# Design review: a minibinder against the HAD-hydrolase YfnB

Target, YfnB from Anaerococcus: MIKAVLIDIDDTIFDFEKCSKNSFLKTLEKFNLKFKEEDFSYFNKVNDILWTKQKLGEINIKEVFIKRDYLMGKYFNIDIEKGLFNDLFVKFLYDEIEMVDGIEDLLLYLSDKYKIFTASNGIFKMQENRLKKSNLDKYFDKIFVSDKIGYEKPDKKFFQKIMDLTKFSNDDLIMIGDSIKSDIIGAKNSKIKSIYFNKEDKKISDKNFTYQVKNLSEIKKIL

Starting minibinder, 65 residues: MLKLIKEYQKLVEELEKAPPEEDEKILDEIADVLDQMSKKSGGEKPQHRSYLYGQAMPILDEKRQ

The two are predicted to dock like this:
């Protein structure tokens, strides 16, 4: 019987695309540019291309920022002071705490029935601050983040450390997350049940998860 | 990965204390560490590194007041 829920933070609690859109809008305002949805679509296309190249090792992170500023300057037909667009964008992004639809209602529902822990890769101080700023910290019995745990998802040692600290077994736990590679495979390798949050409705050929949902509200029918 | 995260955190602390003329150099070092973190991460979306780089911006704002 499930006694506790492990939940990812990025793109499960906080919505990166919503945060990015708000940050992009605020950045355009600093350049006296009027926001249009097609502009954000282009920004997303640029990001997809550049971050894919960075993941493949073709460019580094600094090159992503420089090339993005250049492409956005060309797109808007403006001169961008070296690094200014990127610096404004990441500045505003850092403050964004836009939530995934349905997360507050889900956390409230789960808190009546289960212990709730975060299980995130990242930096504890940053993730804790985001949860506090959003007033979501009250739902969590513990905030587990990889830098403080000493291992990261999908490493079995990450999940073993959580089980050691909480005194729950793998049969007591269920993992909720949006990442096949880190959340779902990590949970499977530790024999922990999982709910794959497939918000983009991707076609998945190998079933590594226990359950799959497209919207967080569907989790109430499982738990 | 822990060693890289500790290095990142030290660079952020260094940025806070450094004179403004060193800001660009330290930001370049932060970007290099974030790039190394991205290459070691198997399941994390690389664009989320923007949150970590963005942590430097409030520090720069405070130094400029």
């Amino acid at each position: 019987m499930i006694k506790a829920v492990l939940i990812d933070i990025d793109d499960t609690i906080f919505d990166f695309e919503k945060c990015s859109k708000n940050s992009f809008l605020k950045t355009l305002e600093k350049f006296n540019l009027k926001f249009k949805e097609e502009d954000f679509s282009y920004f997303n296309k640029v990001n997809d291309i550049l971050w894919t190249k960075q993941k493949l090792g073709e460019i580094n992170i600094k090159e992503v920022f420089i090339k993005r500023d250049y492409l956005m300057g060309k797109y808007f037909n403006i001169d961008i002071e070296k690094g200014l667009f990127n610096d404004l964008f990441v500045k505003f992004l850092y403050d964004e705490i836009e939530m995934v639809d349905g997360i507050e209602d889900l956390l409230l529902y789960l808190s009546d029935k289960y212990k709730i822990f975060t299980a995130s890769n990242g930096i504890f101080k940053m993730q804790e601050n985001r949860l506090k700023k959003s007033n979501l910290d009250k739902y969590f019995d513990k905030i587990f983040v990889s830098d403080k745990i000493g291992y990261e998802k999908p490493d079995k040692k990450f999940f073993q450390k959580i089980m050691d600290l909480t005194k729950f077994s793998n049969d007591d736990l269920i993992m909720i997350g949006d990442s096949i590679k880190s959340d779902i495979i990590g949970a499977k390798n530790s024999k922990i049940k999982s709910i794959y949050f497939n918000k983009e409705d991707k076609k998945i050929s190998d079933k590594n998860f226990t359950y799959q949902v497209k919207n967080l509200s569907e989790i109430k029918k499982i738990l | 990965m822990l060693k890289l995260i500790k290095e990142y955190q030290k660079l952020v602390e260094e940025l806070e204390k450094a004179p403004p003329e060193e800001d660009e150099k330290i930001l370049d070092e932060i970007a290099d560490v974030l790039d190394q973190m991205s290459k070691k991460s198997g399941g994390e979306k690389p664009q989320h590194r923007s949150y970590l780089y963005g942590q430097a911006m409030p520090i720069l704002d405070e130094k400029r007041q």

All structures and binding outcomes here are computational predictions, and none has been measured in an assay.

The binder has three helices. Helix 3 lies along a largely hydrophobic surface that includes target Phe16, Trp51, Phe65, Val90, Leu93, Tyr94 and Met126. Helix 2 meets target Gln54, Asn60, Ile61 and Lys62, while helix 1 rests against target Ile123 and Asp147. From the loop before helix 3, binder Lys45 forms salt bridges with target Asp11 and Asp178.

Each mutant is built on and compared with the reference, the best binder so far.

## p.Ala31Leu + p.Gly42Asp

Binder Ala31, in helix 2, touches target Lys62, and Gly42, in the loop, grazes target Lys55 and Lys181. Following these mutations, the complex shows improved predicted binding, and the mutant becomes the reference.

Leu31 keeps the Lys62 contact and also reaches target Phe65. Asp42 settles against target Lys181, while binder Asp28 loses touch with Lys62. Extra hydrophobic burial or an acid near a lysine could explain the gain, but neither mutation is tested alone.

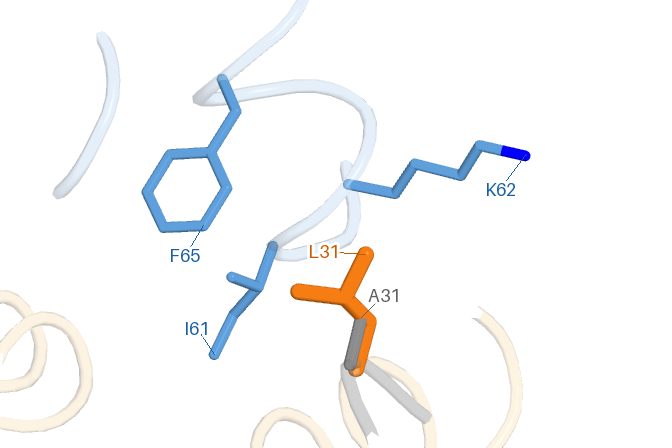
Binder p.Ala31Leu, with the old side chain in gray, the new one in orange, and target Ile61, Lys62 and Phe65 in blue. Each close-up shows one of several predicted models, with close polar atoms joined by dashes; the discussion ignores those that don't recur across predictions.

## p.Ile5Lys + p.Ser41Asp + p.Asp42Asn

Binder Ile5 rests on target Asp147, the backbone of Ser41 hydrogen-bonds to target Lys55, and Asp42 touches target Lys181. Predicted affinity decreases sharply, and the reference stands.

The mutant cannot be placed reliably on the target, so its contacts are unknown. Losing a hydrophobic residue in helix 1 or adding an acid at the end of helix 2 might be responsible, but the effects cannot be separated.

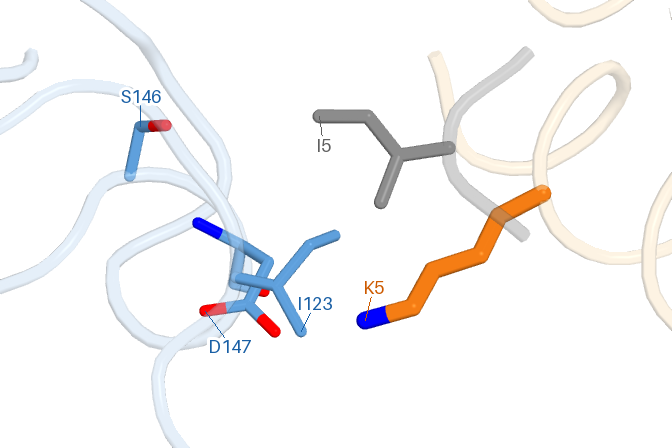
Binder p.Ile5Lys, overlaid on the earlier design's pose, with target Ile123, Ser146 and Asp147.

## p.Gln55Arg

Binder Gln55, in helix 3, lies against target Tyr94. The computed verdict on arginine is strongly detrimental, and the mutation is dropped.

No trustworthy binding arrangement emerges, so contacts cannot explain the loss. The interface as it stands may accommodate the longer, charged side chain poorly.

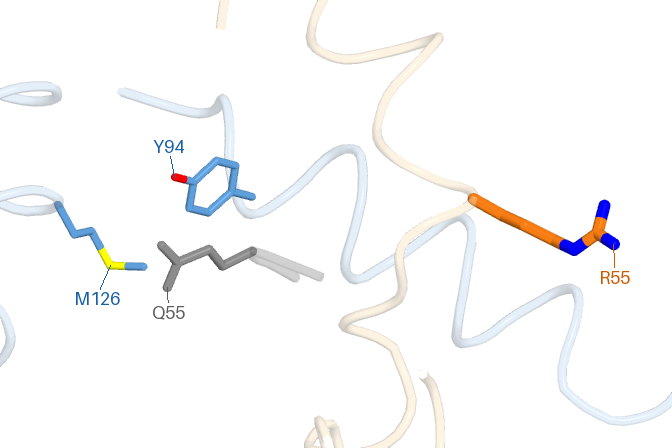
Binder p.Gln55Arg, overlaid on the earlier design's pose, with target Tyr94 and Met126.

## p.Leu52Val

Binder Leu52, in helix 3, nestles against target Ile123 and Met126. With valine in its place, the binder is predicted to hold the target far more loosely, so leucine stays.

The mutant's placement is uncertain. Valine is shorter and branches next to the backbone, so it may fall short of this hydrophobic patch while also supporting the helix less well.

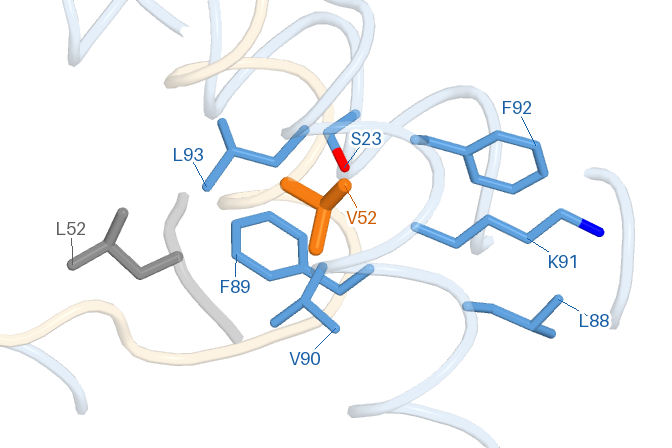
Binder p.Leu52Val, overlaid on the earlier design's pose, with target residues including Phe89, Val90 and Leu93.

## p.Ser50Gln

Binder Ser50, in helix 3, only skims target Trp51, Phe65, Val90 and Leu93. Modelled binding by the mutant surpasses that of the reference, and Gln50 is carried forward.

Glutamine packs against these residues and hydrogen-bonds to target Arg68, although binder Arg49 loses its contact with target Ile61. The longer side chain probably fills space that serine leaves empty, with its methylenes against hydrophobic walls and its amide reaching a polar partner.

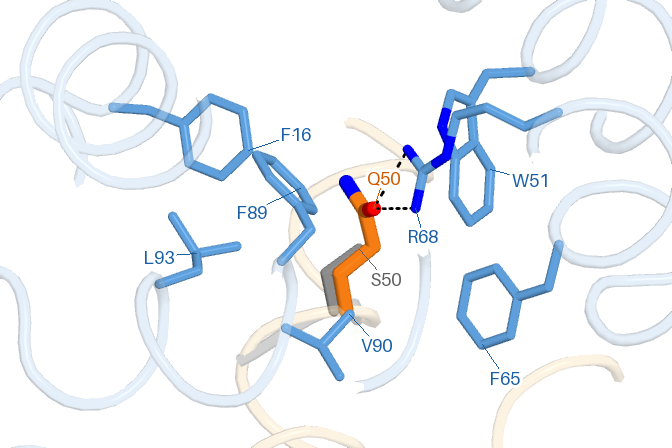
Binder p.Ser50Gln with target residues including Trp51, Phe65, Arg68, Val90 and Leu93.

## p.Leu2Lys + p.Pro46Asn

Binder Leu2 touches target Gly150, and Pro46, at the start of helix 3, sits against target Trp51 and Lys55. Following both mutations, the complex shows essentially unchanged predicted binding, and neither is kept.

Lys2 still touches Gly150. Asn46 retains Trp51 and trades Lys55 for a hydrogen bond to target Gln54, while binder Arg49 regains target Ile61. These exchanges may roughly balance.

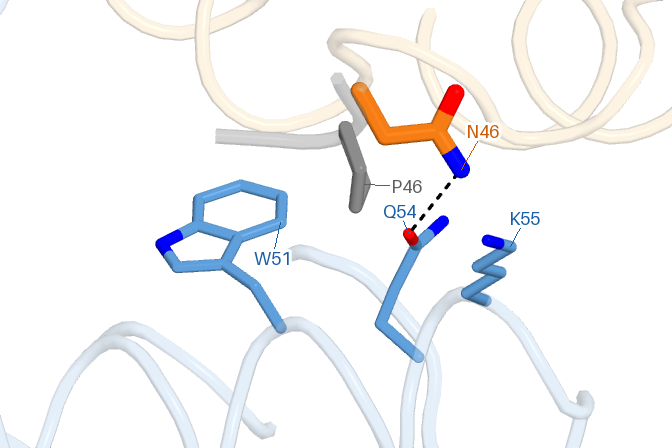
Binder p.Pro46Asn with target Trp51, Gln54 and Lys55.

## p.Pro58Ala

Binder Pro58 lies within helix 3, against target Tyr94. Predicted affinity increases with alanine, and this mutant becomes the reference.

Ala58 touches the same tyrosine. Binder Gln55 takes over from Tyr51 in contacting target Met126, and binder Asp61 gains packing against target Lys91. Proline inside a helix lacks the backbone amide hydrogen needed for regular bonding, so alanine probably helps by letting the helix form and seat better.

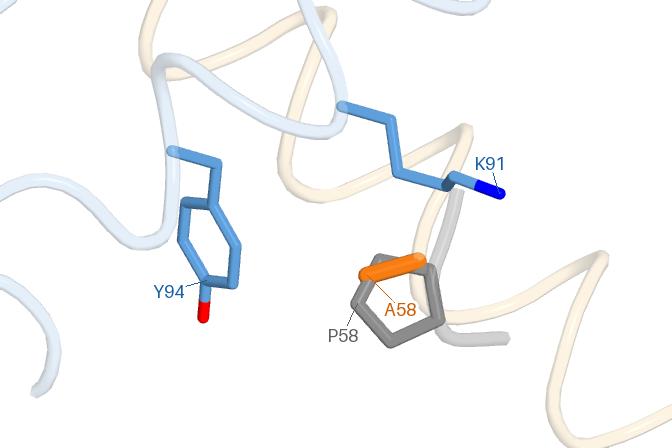
Binder p.Pro58Ala with target Lys91 and Tyr94.

## p.Gln47Glu

Binder Gln47, early in helix 3, contacts target Phe16 and Trp51. The computed verdict on glutamate is inconsequential, and the reference keeps glutamine.

Glu47 touches both rings too. The two side chains are nearly the same shape, which suggests that fit matters more here than charge.

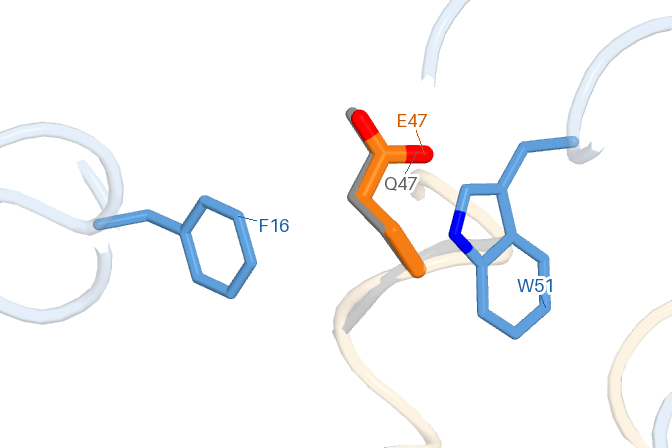
Binder p.Gln47Glu with target Phe16 and Trp51.

## p.Gln47Ile

The same binder glutamine, lying against target Phe16 and Trp51, now becomes isoleucine. With this change, the binder is expected to hold the target more loosely, and the mutant is set aside.

Ile47 keeps Phe16 but loses Trp51. Binder His48 loses target Phe16 and its hydrogen bond to Asp11, and the backbone bond from binder Gly43 to target Ser179 disappears. New contacts from binder Tyr51 to target Tyr94, Met126 and Arg130 apparently do not compensate. A branched side chain may fit these rings poorly and shift its neighbours, despite being more hydrophobic.

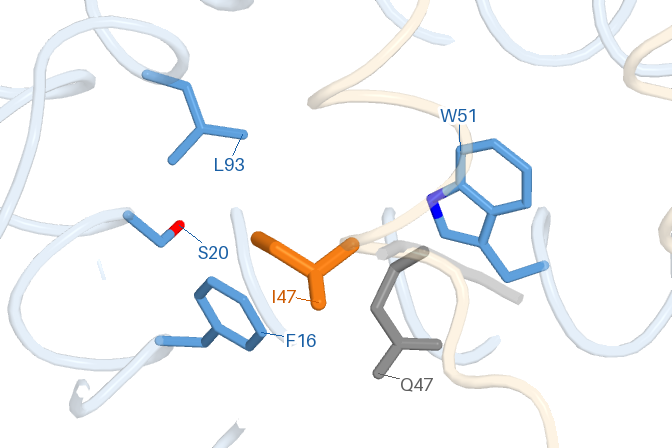
Binder p.Gln47Ile with target Phe16, Ser20, Trp51 and Leu93.

## p.Gln47Glu + p.His48Phe + p.Arg49Tyr

Binder Gln47 contacts target Phe16 and Trp51, His48 touches target Phe16 and hydrogen-bonds to Asp11, and Arg49 just brushes target Ile61. Modelled binding by the mutant resembles that of the reference, which is retained.

Glu47 preserves the aromatic contacts, Phe48 moves to target Asp10, and Tyr49 remains marginal. The histidine's hydrogen bond seems dispensable, at least in this combination.

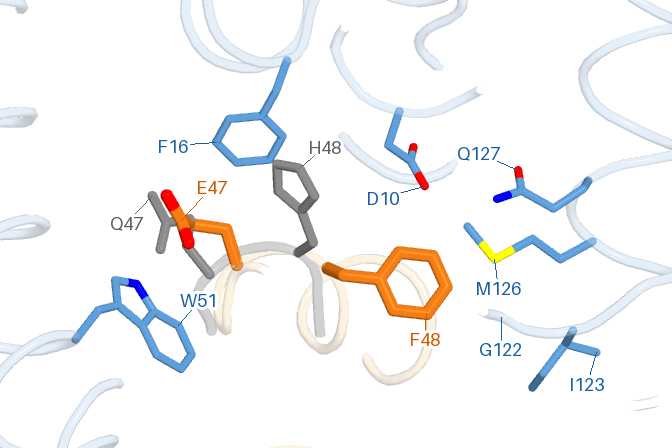
Binder p.His48Phe + p.Gln47Glu with target residues including Asp10, Phe16 and Trp51.

## p.Glu44Met + p.Lys45Arg

In the binder loop, Glu44 makes only glancing contact with target Lys55 and Asn121, while Lys45 pairs with target Asp11 and Asp178. Following these mutations, the complex shows impaired predicted binding, and both are discarded.

Met44 finds little to touch near target Asn121 and Gly122. Arg45 bridges to Asp11 alone. The hydrogen bonds from binder Gly43 to target Ser179 and from binder His48 to target Asp11 are lost. Lysine's compact charged tip may suit the aspartate pair better, though removing the glutamate could also be responsible.

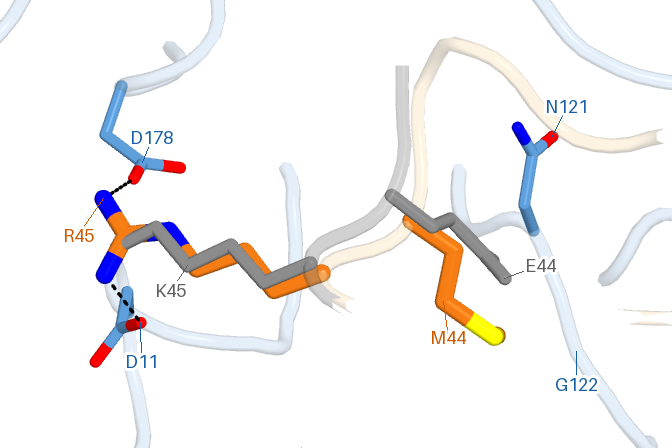
Binder p.Lys45Arg + p.Glu44Met with target Asp11, Asn121, Gly122 and Asp178.

## p.Leu52Tyr

Binder Leu52, against target Ile123 and Met126, is exchanged for an aromatic residue. Predicted affinity is roughly maintained, and the reference keeps leucine.

Tyr52 covers target Gly122 and Ile123 but leaves Met126. Binder His48 loses its bond to target Asp11, and binder Tyr53 loses target Val90. Taken with the valine result, this suggests that the position needs reach, or no branching beside the backbone, more than one exact shape.

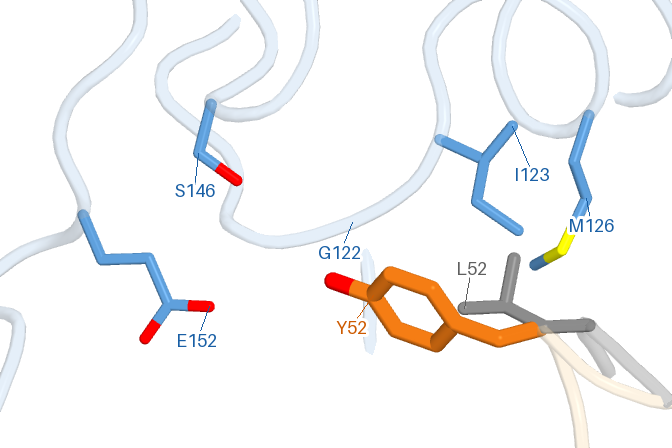
Binder p.Leu52Tyr with target residues including Gly122, Ile123 and Met126.

## p.Glu44Leu

Binder Glu44, at the fringe of target Lys55 and Asn121, now changes alone. The computed verdict is detrimental, so glutamate stays.

Leu44 packs against target Gly122, and binder His48 and Tyr51 gain hydrogen bonds to target Asp10 and Arg130, respectively. However, binder Lys45 loses target Asp11, Gly43 loses target Ser179, and Gln47 loses target Trp51. A hydrophobic residue here may pull the loop away from its polar partners, which would also fit the mutant containing Met44.

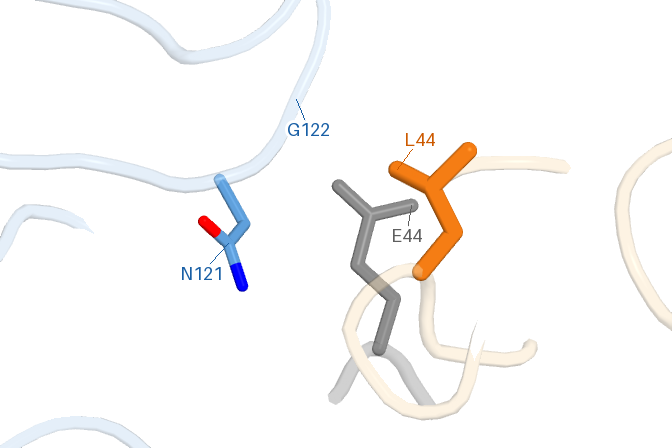
Binder p.Glu44Leu, with the old binder overlaid on the new pose, beside target Asn121 and Gly122.

## p.Gln55Arg, with Gln50 and Ala58 present

Binder Gln55 now touches target Met126 as well as Tyr94. With arginine in its place, the binder is predicted to hold the target about as before, and the reference is unchanged.

Arg55 keeps both contacts, and binder Gln9 reaches target Ile123. The same mutation is very costly in the earlier background, so Gln50, Ala58 or both probably steady helix 3 enough to accept it.

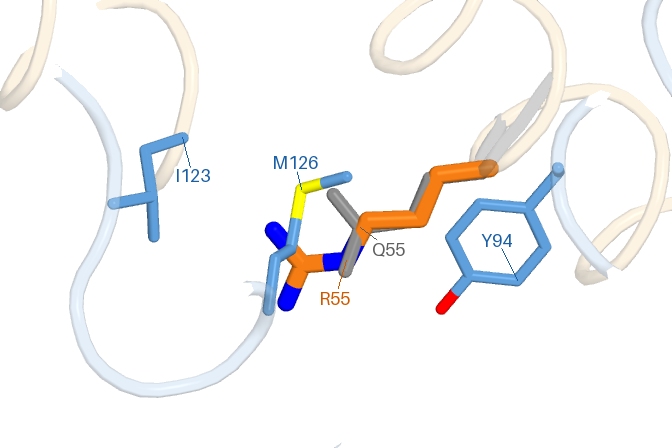
Binder p.Gln55Arg with target Tyr94, Ile123 and Met126.

## p.Asp35Gln + p.Asp42Gly + p.Gln55Arg

Binder Asp35, in helix 2, touches target Asn60 and Ile61 and hydrogen-bonds to target Gln54 and the Ile61 backbone. Asp42 rests on target Lys181, and Gln55 on target Tyr94 and Met126. Modelled binding by the mutant surpasses that of the reference, and all three mutations are carried forward.

Gln35 preserves the hydrogen bonds with less packing on Ile61, Gly42 makes only faint contact, and Arg55 keeps the same partners. The backbone of binder Ser41 now bonds to target Lys181, and Glu44 replaces Gly43 as the partner of target Ser179. Binder Gln9 gains target Ile123, which Leu52 loses, and binder Tyr53 loses target Val90. Glycine may let the loop settle more favorably, but it is not tested alone, and arginine by itself makes little difference.

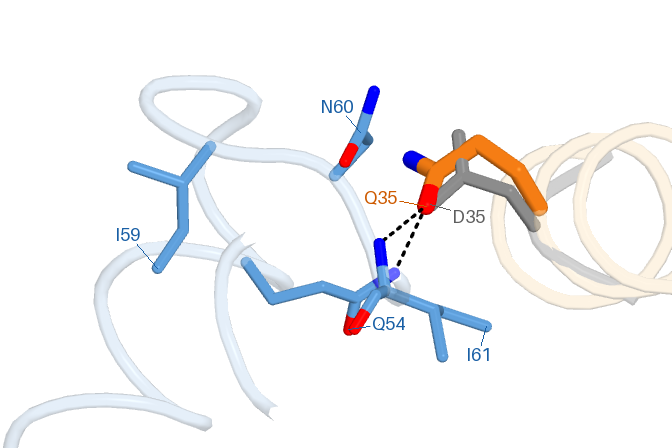
Binder p.Asp35Gln with target Gln54, Ile59, Asn60 and Ile61.

## p.Gln35Asp + p.Gln47Glu + p.Met57Tyr

Binder Gln35 bonds to target Gln54 and the Ile61 backbone, Gln47 contacts target Phe16 and Trp51, and Met57 lies across target Asp87, Val90 and Lys91. Following these mutations, the complex shows impaired predicted binding, and the reference stands.

Asp35 and Glu47 preserve those interactions, but Tyr57 misses Val90, which binder Tyr53 picks up. Binder Leu52 shifts from target Met126 to Ile123. A rigid ring may follow this surface less well than flexible methionine. Glu47 alone is neutral in an earlier background, but the return to Asp35 or the combined negative charge could also contribute.

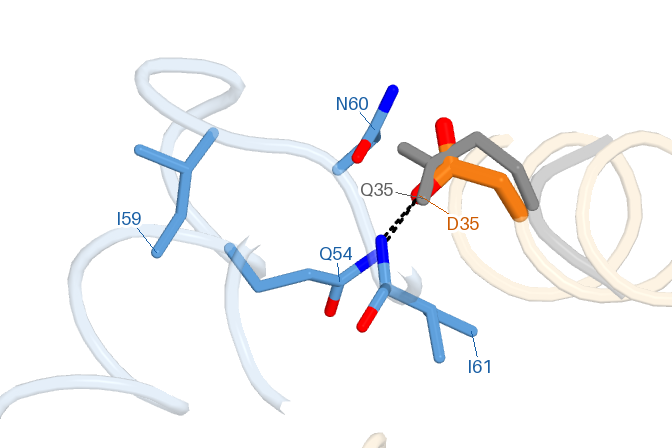
Binder p.Gln35Asp with target Gln54, Ile59, Asn60 and Ile61.

## p.Ala31Leu + p.Asp35Gln + p.Ser50Gln + p.Gln55Arg + p.Pro58Ala

The best design overall: MLKLIKEYQKLVEELEKAPPEEDEKILDEILDVLQQMSKKSGGEKPQHRQYLYGRAMAILDEKRQ

It differs from the start by these five mutations, with position 42 back at glycine. Its predicted binding is far better than that of the starting design, and its interface is modelled with confidence.

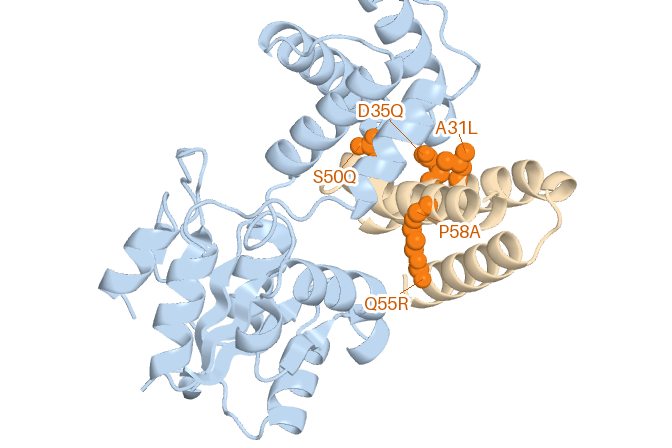
The final complex, with the target in pale blue, the binder in pale orange and side chains that differ from the start as orange spheres.

## What YfnB wants from a binder

The predictions favor a regular helix 3 that fills the hydrophobic surface. The clearest gains come from binder Gln50, which packs among target Trp51, Phe65 and Val90 while bonding to Arg68, and from alanine in place of proline at 58. Binder position 47 suits unbranched glutamine or glutamate against target Phe16 and Trp51, and position 52 accepts leucine or tyrosine. Binder Leu31 against target Phe65, Gln35 beside target Gln54 and Met57 over target Val90 belong to the best design, though they are tested only in combinations.

In the binder loop, the predictions favor polar residues, with Glu44 near target Ser179 and Lys45 between target Asp11 and Asp178. They disfavor hydrophobic replacements at 44, isoleucine at 47, valine at 52 and the combination p.Ile5Lys + p.Ser41Asp + p.Asp42Asn. Arginine at 55 is tolerated only in the designs that already carry Gln50 and Ala58.